The starting design is a 64-residue minibinder with an acidic N-terminal loop followed by three helices. Its target is methylated-DNA--protein-cysteine methyltransferase, a DNA repair protein.

Target sequence: MYTTTHDTVIGTLTLAGDHTGLRHLIFPQGDRAFHVPEQWQSWSEPFDRVRWQLDEYFSGSRQKFSVTLAPTGTLFQMAVWQALGGINYANTCSYGHIAKSIGKPKASRAVGAANGANPIPIIIPCHRVIGASGKLTGFGGGLPTKQWLLVHETGEGQLFGVDPTIQEYEQRNQA

Starting design: GDDDDDDDDWDGLTEEQVRLLYEEYKRTGDLRAVAREAARITGLDEDILVSVFQVIFREYERRQ

Structure prediction before any mutation:
């Protein structure tokens, strides 16, 4: 396992991966310091592409990532994470919508748990899933980071209890 | 509701079953057929599983 850090406007991220692809993106805001295992080697070159794309994302010039990902989880978790990739930049959808899209419409609670367990946030856009009430839940980097990412993408200063997702969702599904 | 134990059934494939699907994929080259069989077993969406198995099988190929 290789690891590196990357300085961003939201703090220093930790990246980890191997020859299969990127496996972890870790926020600095964790309640406990993340301890990089002694076996992981500090090596930045394998991350040049993802670090470049993160810089473009934070500058506002990149909306989609083209980085090889290798997240590990249960089949259900991986199905949820795959479905998250279908949520376009600056759009949101509900946990129930994701549950329906993976063929498990009654599994909204389990989708929320899988969303919070996402090992590669930002690139797998778990921040774009919100509760039906408009509440921000289920994000491993903390709610302030989730809110920052949403404001960054939409350009709106503050997201309140008003759910603009319903209108965008209806427009997106009118095709 | 009262179907909370259904969440544990979402992982309806064992690691051995996934390896068997990988061997079938190597033999046929037909990723969608493998995803369809897994969808039938698990109830997960076939199109989602095509993408999921691309990730899983890429890891298996690199472990060779």
């Amino acid at each position: 396992m290789y690891t590196t850090t990357h300085d961003t406007v939201i703090g220093t991220l930790t990246l980890a991966g191997d020859h299969t692809g990127l496996r972890h993106l870790i926020f600095p805001q964790g309640d406990r310091a993340f301890h990089v295992p002694e076996q992981w080697q500090s090596w930045s070159e394998p991350f040049d592409r993802v670090r470049w794309q993160l810089d473009e994302y934070f500058s506002g010039s990149r909306q989609k990532f083209s980085v090889t990902l290798a997240p590990t989880g249960t089949l259900f978790q991986m199905a949820v994470w795959q479905a998250l990739g279908g949520i376009n930049y600056a759009n949101t959808c509900s946990y129930g919508h994701i549950a329906k899209s993976i063929g498990k419409p009654k599994a909204s609670r389990a989708v929320g748990a899988a969303n919070g367990a996402n090992p590669i946030p930002i690139i797998i856009p778990c921040h774009r899933v919100i509760g039906a009430s408009g509440k921000l839940t289920g994000f491993g980097g903390g709610l302030p980071t989730k809110q920052w990412l949403l404001v960054h993408e939409t350009g709106e200063g503050q997201l309140f209890g008003v759910d603009p997702t319903i209108q965008e969702y209806e427009q997106r599904n009118q095709a | 509701g009262d179907d909370d134990d259904d969440d544990d059934d979402w992982d309806g494939l064992t690691e051995e079953q996934v390896r068997l699907l990988y061997e079938e994929y190597k033999r046929t080259g037909d990723l969608r057929a493998v995803a369809r069989e897994a969808a039938r077993i698990t109830g997960l969406d076939e199109d989602i599983l095509v993408s999921v198995f691309q990730v899983i099988f890429r890891e298996y190929e690199r472990r060779q």

All structures and binding effects described here are computed predictions, not measurements.

The binder lays its third helix against a target helix, with I48, V52, V55 and I56 covering the target's M78, A79, Q82 and A83. In the preceding binder loop, L44 sits among the target's L75, A79, I102 and K104, while binder T42 and D45 make backbone hydrogen bonds to K104 and I102. At the edges, binder W10 rests on the target's F76 and A110, and binder E59 forms a salt bridge with the target's R23. Each step modifies the best design so far, called the parent.

## Step 1: L44F

L44F is predicted to strengthen binding greatly. The phenylalanine keeps the leucine's contacts with the target's L75, A79, I102 and K104 and also reaches F76, although binder F53 no longer touches L75. The larger ring probably fills this mostly nonpolar hollow more completely. This variant becomes the parent.

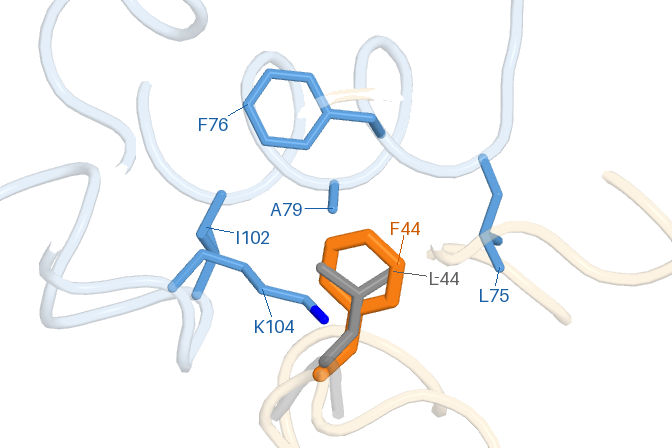
L44F beside target L75, F76, A79, I102 and K104, with the old side chain in gray, the new one in orange and the target's residues in blue. Each close-up shows one of several predicted models, with close polar atoms joined by dashes; the text goes by what most predictions agree on, which may be fewer bonds.

## Step 2: D5L and I48V

Together, D5L and I48V score far below the parent. Binder D5 only grazes the target's R109, whereas I48 lies against A79, Q82, A83 and I102. The variant cannot be placed reliably on the target. Shortening a central side chain is a plausible cause, but the two substitutions are not separated, and both are dropped.

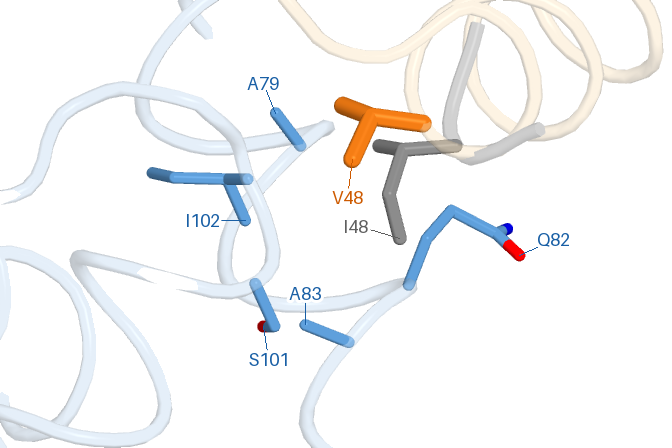
I48V, overlaid on the parent's pose, with target A79, Q82, A83 and I102.

## Step 3: L31I

With L31I, predicted binding is essentially unchanged. Neither side chain at this position in the binder's second helix makes steady contact with the target, and the two are alike in size and chemistry. The parent keeps L31.

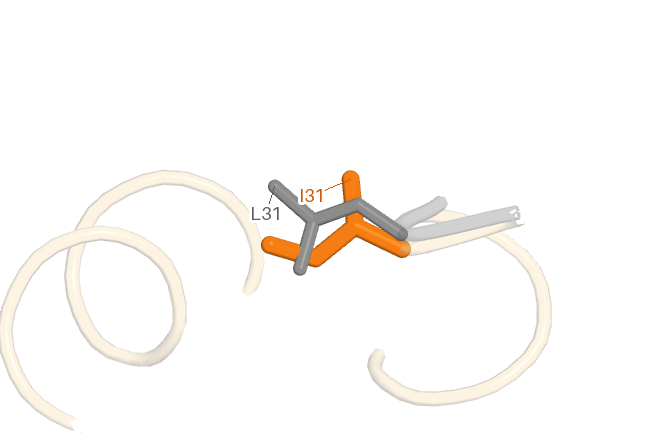
L31I, with no target residue close enough to show.

## Step 4: V55Q

V55Q scores about level with the parent. In the binder's third helix, the glutamine still touches the target's M78 and adds a hydrogen bond to Q82. Such a bond may gain little, since both amides must give up bonds to water to form it. V55 stays.

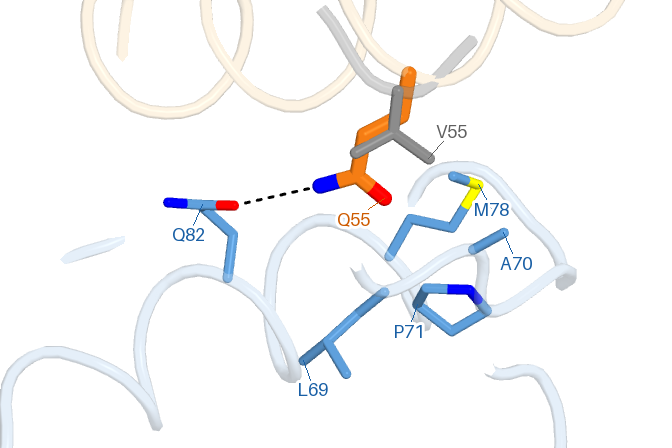
V55Q near target P71, M78 and Q82.

## Step 5: D11S, L13F and T42S

The combination of D11S, L13F and T42S comes out far behind in the prediction. Binder S11 brushes the target's L75 and F76, where D11 brushed only L75. F13 rests on L75 as the leucine did, and S42 keeps the backbone hydrogen bond to K104. These similar contacts do not explain the loss, and the set is discarded.

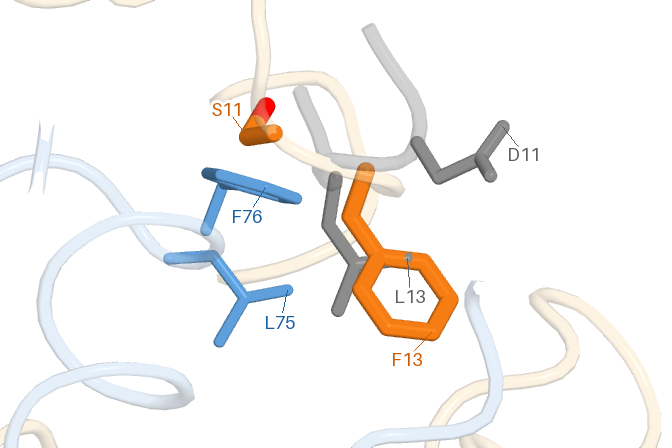
D11S and L13F by target L75 and F76, with the old binder overlaid on the new pose.

## Step 6: S51V

S51V is predicted to weaken binding. Both residues touch the target's Q82, but with valine present, binder I48 loses its contact with I102. Valine branches right next to the backbone, which may suit this spot in the third helix poorly and disturb nearby packing. The parent retains serine.

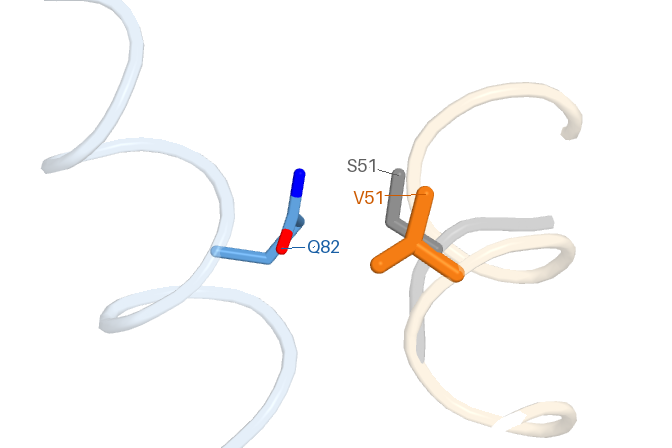
S51V next to target Q82.

## Step 7: Q54R

Q54R leaves predicted binding about where it was. Although position 54 belongs to the binder's third helix, neither glutamine nor arginine engages the target steadily, so the added charge has no evident partner there. The parent is unchanged.

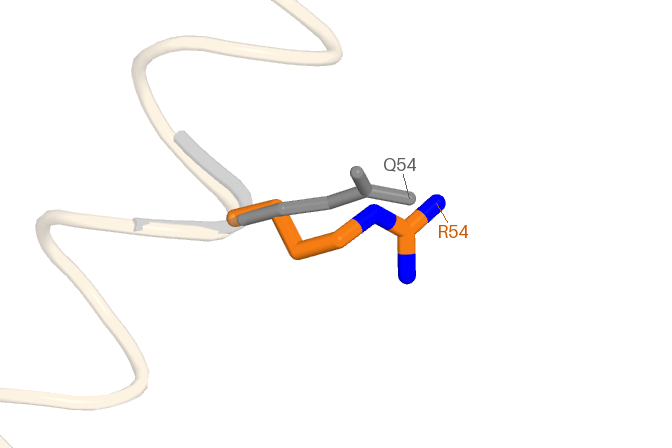
Q54R, with no target residue near enough to draw.

## Step 8: I56D

I56D yields a much poorer predicted binder. In the parent, this third-helix isoleucine lies against the target's M78; with aspartate, no dependable bound arrangement emerges. A short, charged side chain offers methionine little nonpolar surface and is costly to pull out of water, which likely explains the result. I56 is kept.

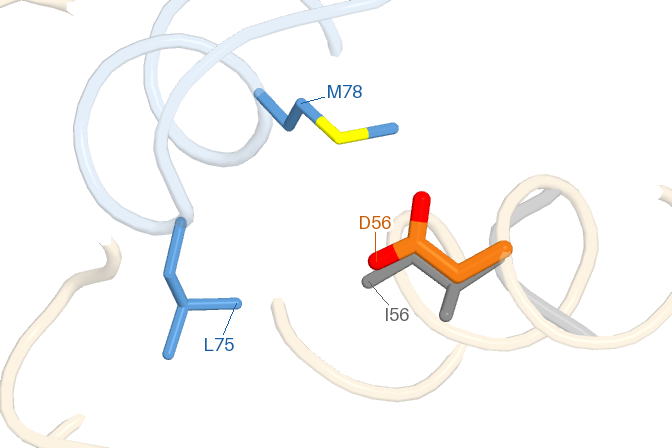
I56D, superimposed on the parent's pose, with target L75 and M78.

## Step 9: D5Q, G43L and R58Y

Introducing D5Q, G43L and R58Y greatly reduces predicted binding. In the parent, D5 skims the target's R109, G43 skims I102, G103 and K104, and R58 rests on T20. The variant's position on the target is uncertain. Glycine allows backbone shapes that leucine resists, so the loop leading to F44 may be strained, though any of the three could be responsible. None is adopted.

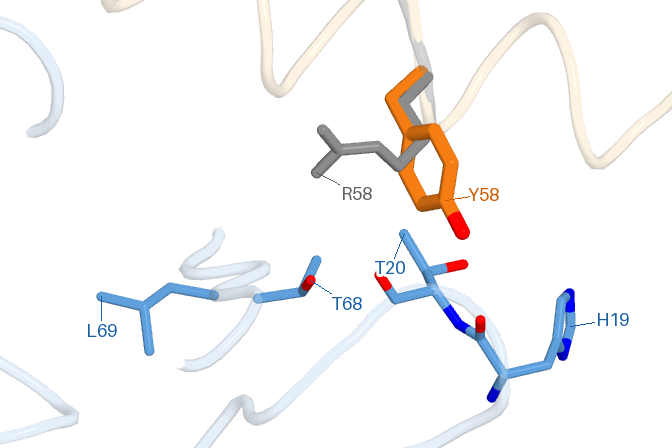
R58Y, overlaid on the parent's pose, near target H19, T20, T68 and L69.

## Step 10: D45K, S51L and Q54R

D45K, S51L and Q54R together come out ahead in the prediction. Binder K45 preserves the backbone-to-backbone hydrogen bond and packing with the target's I102, and now touches G103 too. L51 lies on Q82, R54 has no steady partner, and binder V52 gains contact with A79.

Q54R made no clear difference alone, which points toward the other two without separating them. Lysine's long carbon chain may cover more of the target, and leucine fits a helix better than serine or valine. All three pass into the new parent.

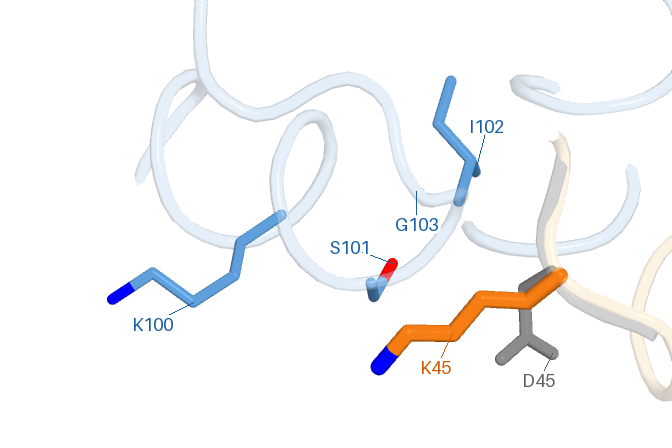
D45K beside target K100, S101, I102 and G103.

## Step 11: K45R, L51V and R62Y

A variant carrying K45R, L51V and R62Y scores far below the parent. R45 keeps its bond to the target's I102 and adds one to the S101 backbone, but leaves G103. Y62 rests on H19 and T20, giving up a hydrogen bond to T20 while removing a positive charge near the target's R23.

V51 still touches Q82, and binder V55 picks up A70, but V52 loses A79 and Q82. As in step 6, valine at 51 coincides with a neighbor's lost packing, making it a suspect. The parent stands.

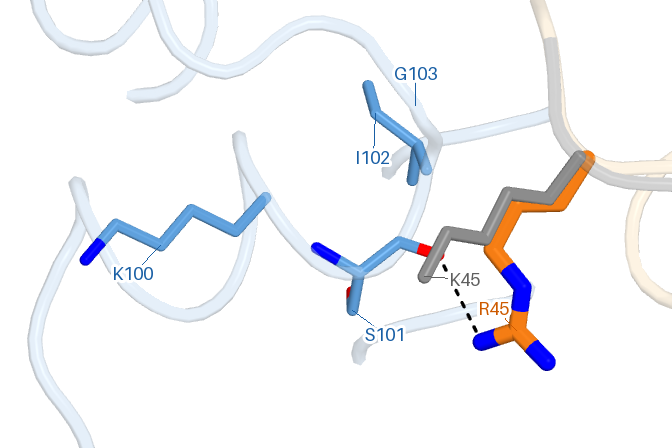
K45R alongside target S101, I102 and G103.

## Step 12: D8S and I41R

Predicted binding holds roughly steady with D8S and I41R. Neither position, in the binder's N-terminal loop and second helix respectively, has a lasting target contact before or after. Hydrogen bonds from binder R58 to the target's L69 backbone and from R62 to T20 disappear, suggesting that these peripheral bonds matter little. Neither substitution is kept.

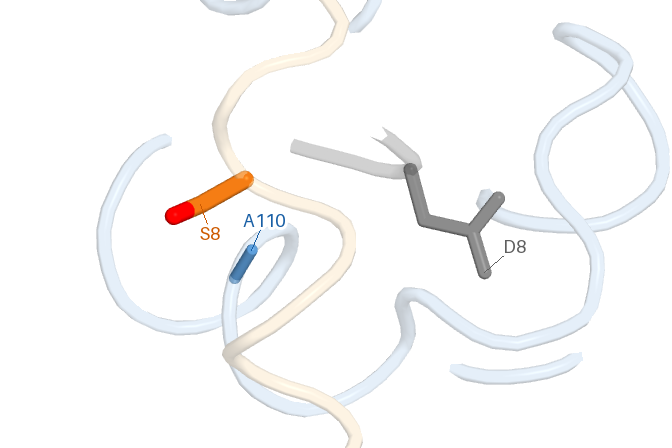
D8S and target A110, with the old binder superimposed on the new pose.

## Step 13: D8E and I48Y

Pairing D8E with I48Y is predicted to weaken binding sharply. Binder D8 has no steady contact, while I48 fits against the target's A79, A83 and I102. The modelling finds no convincing placement for the variant. Tyrosine may be too bulky for that space, a likelier cause than the mild change at position 8. Both are set aside.

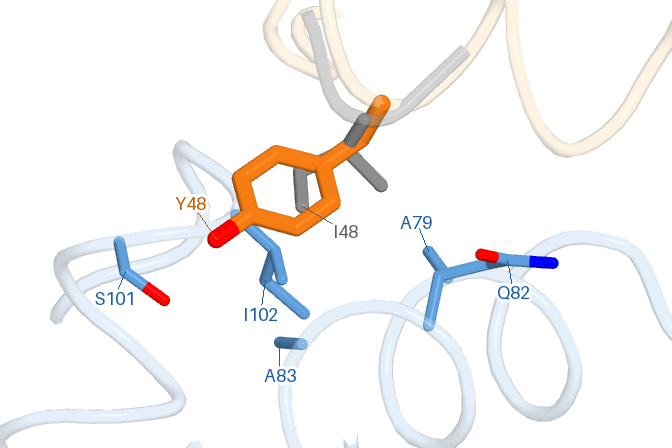
I48Y with target A79, Q82, A83 and I102.

## Step 14: G43L, K45F and L51T

G43L, K45F and L51T make a far poorer predicted binder. They replace the glycine and lysine that face the target around I102 and G103, plus the leucine on Q82, and the resulting binding mode is unresolved. Loss of glycine recalls step 9, and threonine branches like valine, but the blame cannot be divided. The parent remains.

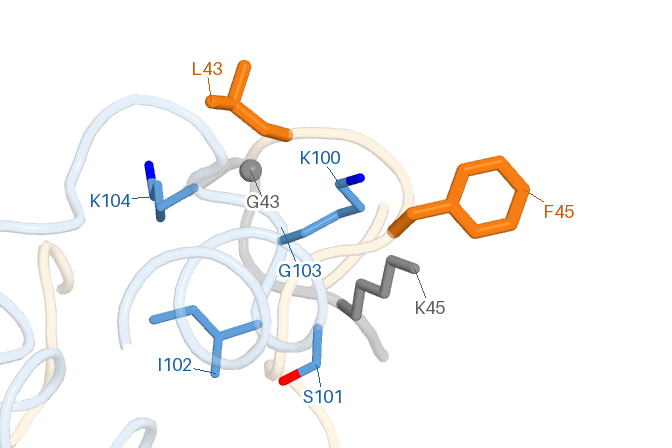
K45F and G43L, laid onto the parent's pose, near target I102, G103 and K104.

## Step 15: E16A

E16A neither improves nor reduces predicted binding appreciably. This position in the binder's first helix has no steady target contact with either side chain, so its negative charge seems dispensable. The parent keeps E16.

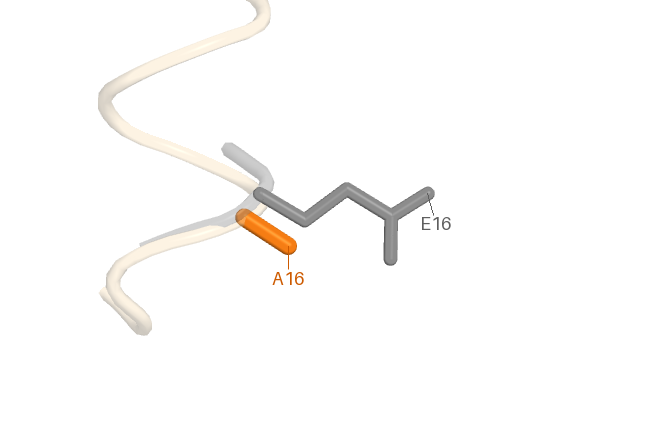
E16A, with no target residue within drawing range.

## Step 16: D11N, V52Y and R62K

With D11N, V52Y and R62K, the design falls far behind in the prediction. In the parent, D11 lightly touches the target's T74 and L75, R62 hydrogen-bonds to T20, and V52 nestles among M78, A79 and Q82. The variant has no trustworthy docked structure. The other two changes are conservative, so crowding by tyrosine is the likeliest, though unproven, cause. All three are dropped.

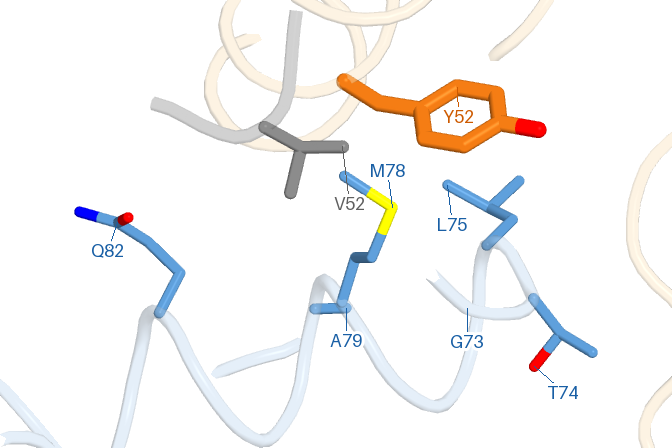
V52Y among target L75, M78, A79 and Q82.

## Step 17: T14S

T14S scores much the same as the parent. It removes a methyl group from a binder loop residue that has no regular contact with the target in either form. T14 is retained.

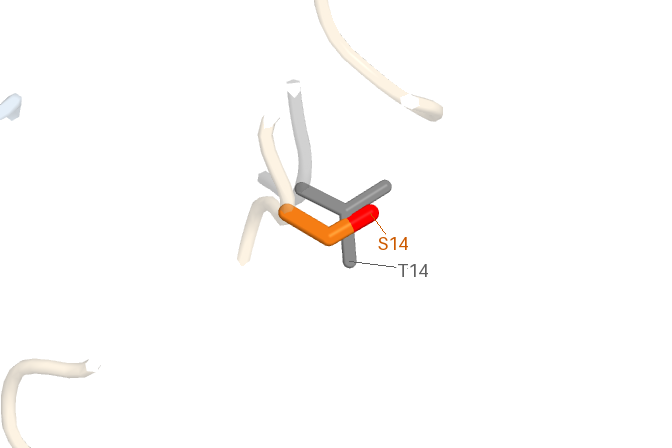
T14S, with no target residue close enough to appear.

## Step 18: G43D, F44L and I48V

Combining G43D, F44L and I48V reduces predicted binding by a wide margin. D43 skims the target's I102, G103 and K104 as glycine did. L44 loses F76 while binder F53 regains L75, reversing step 1, and V48 holds A79 and I102 but no longer reaches A83. Smaller side chains probably leave the center underfilled, and losing glycine may add to the cost. The variant is not carried forward.

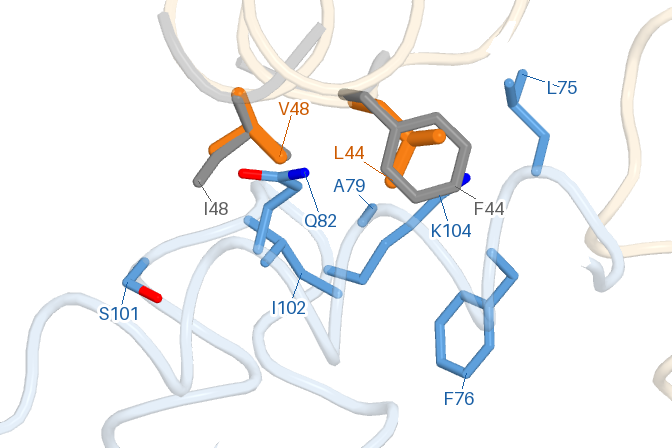
F44L and I48V with target L75, F76, A79 and I102.

## Step 19: W10L and T42S

W10L with T42S is predicted to strengthen binding. In this parent, W10 no longer holds the target steadily, whereas L10 settles on F76 and A110. Binder D11 now packs against L75 and hydrogen-bonds to its backbone, though L49 loses touch with L75. S42 keeps the backbone bond to K104. The contacts suggest that leucine seats the N-terminal loop better, but neither substitution is tested alone. Both are kept.

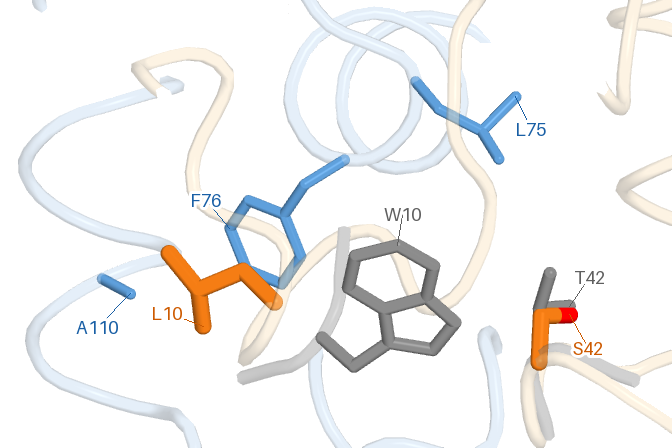
W10L and T42S, shown with target L75, F76 and A110.

## What the target wants from a binder

The best design overall carries W10L, T42S, L44F, D45K, S51L and Q54R. It scores far above the starting design, with a confidently modelled interface.

Final design: GDDDDDDDDLDGLTEEQVRLLYEEYKRTGDLRAVAREAARISGFKEDILVLVFRVIFREYERRQ

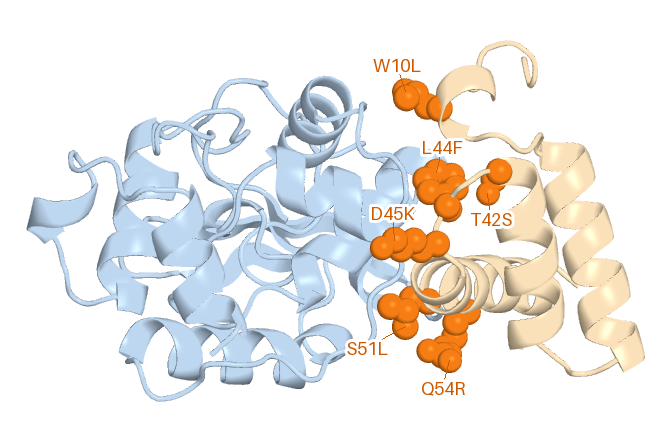
The final complex, with the target in pale blue, the binder in pale orange and side chains that differ from the start as orange spheres.

The predictions favor closely fitted nonpolar side chains over the target's L75, F76, M78, A79, A83 and I102. The clearest preference is for phenylalanine over leucine at binder position 44. Beside it, the favored design keeps isoleucine at 48, valine at 52 and isoleucine at 56. Leucines at 10 and 51 and lysine at 45 extend the packing, although each arrives with other substitutions. Backbone hydrogen bonds from binder positions 11, 42 and 45 secure the loops, and E59 pairs with the target's R23.

The predictions argue directly against aspartate at 56 and valine at 51. From combined substitutions, they also caution against shrinking or enlarging I48, enlarging V52 and replacing G43. An extra hydrogen bond from position 55 brings no clear predicted gain, nor do isolated changes away from the interface.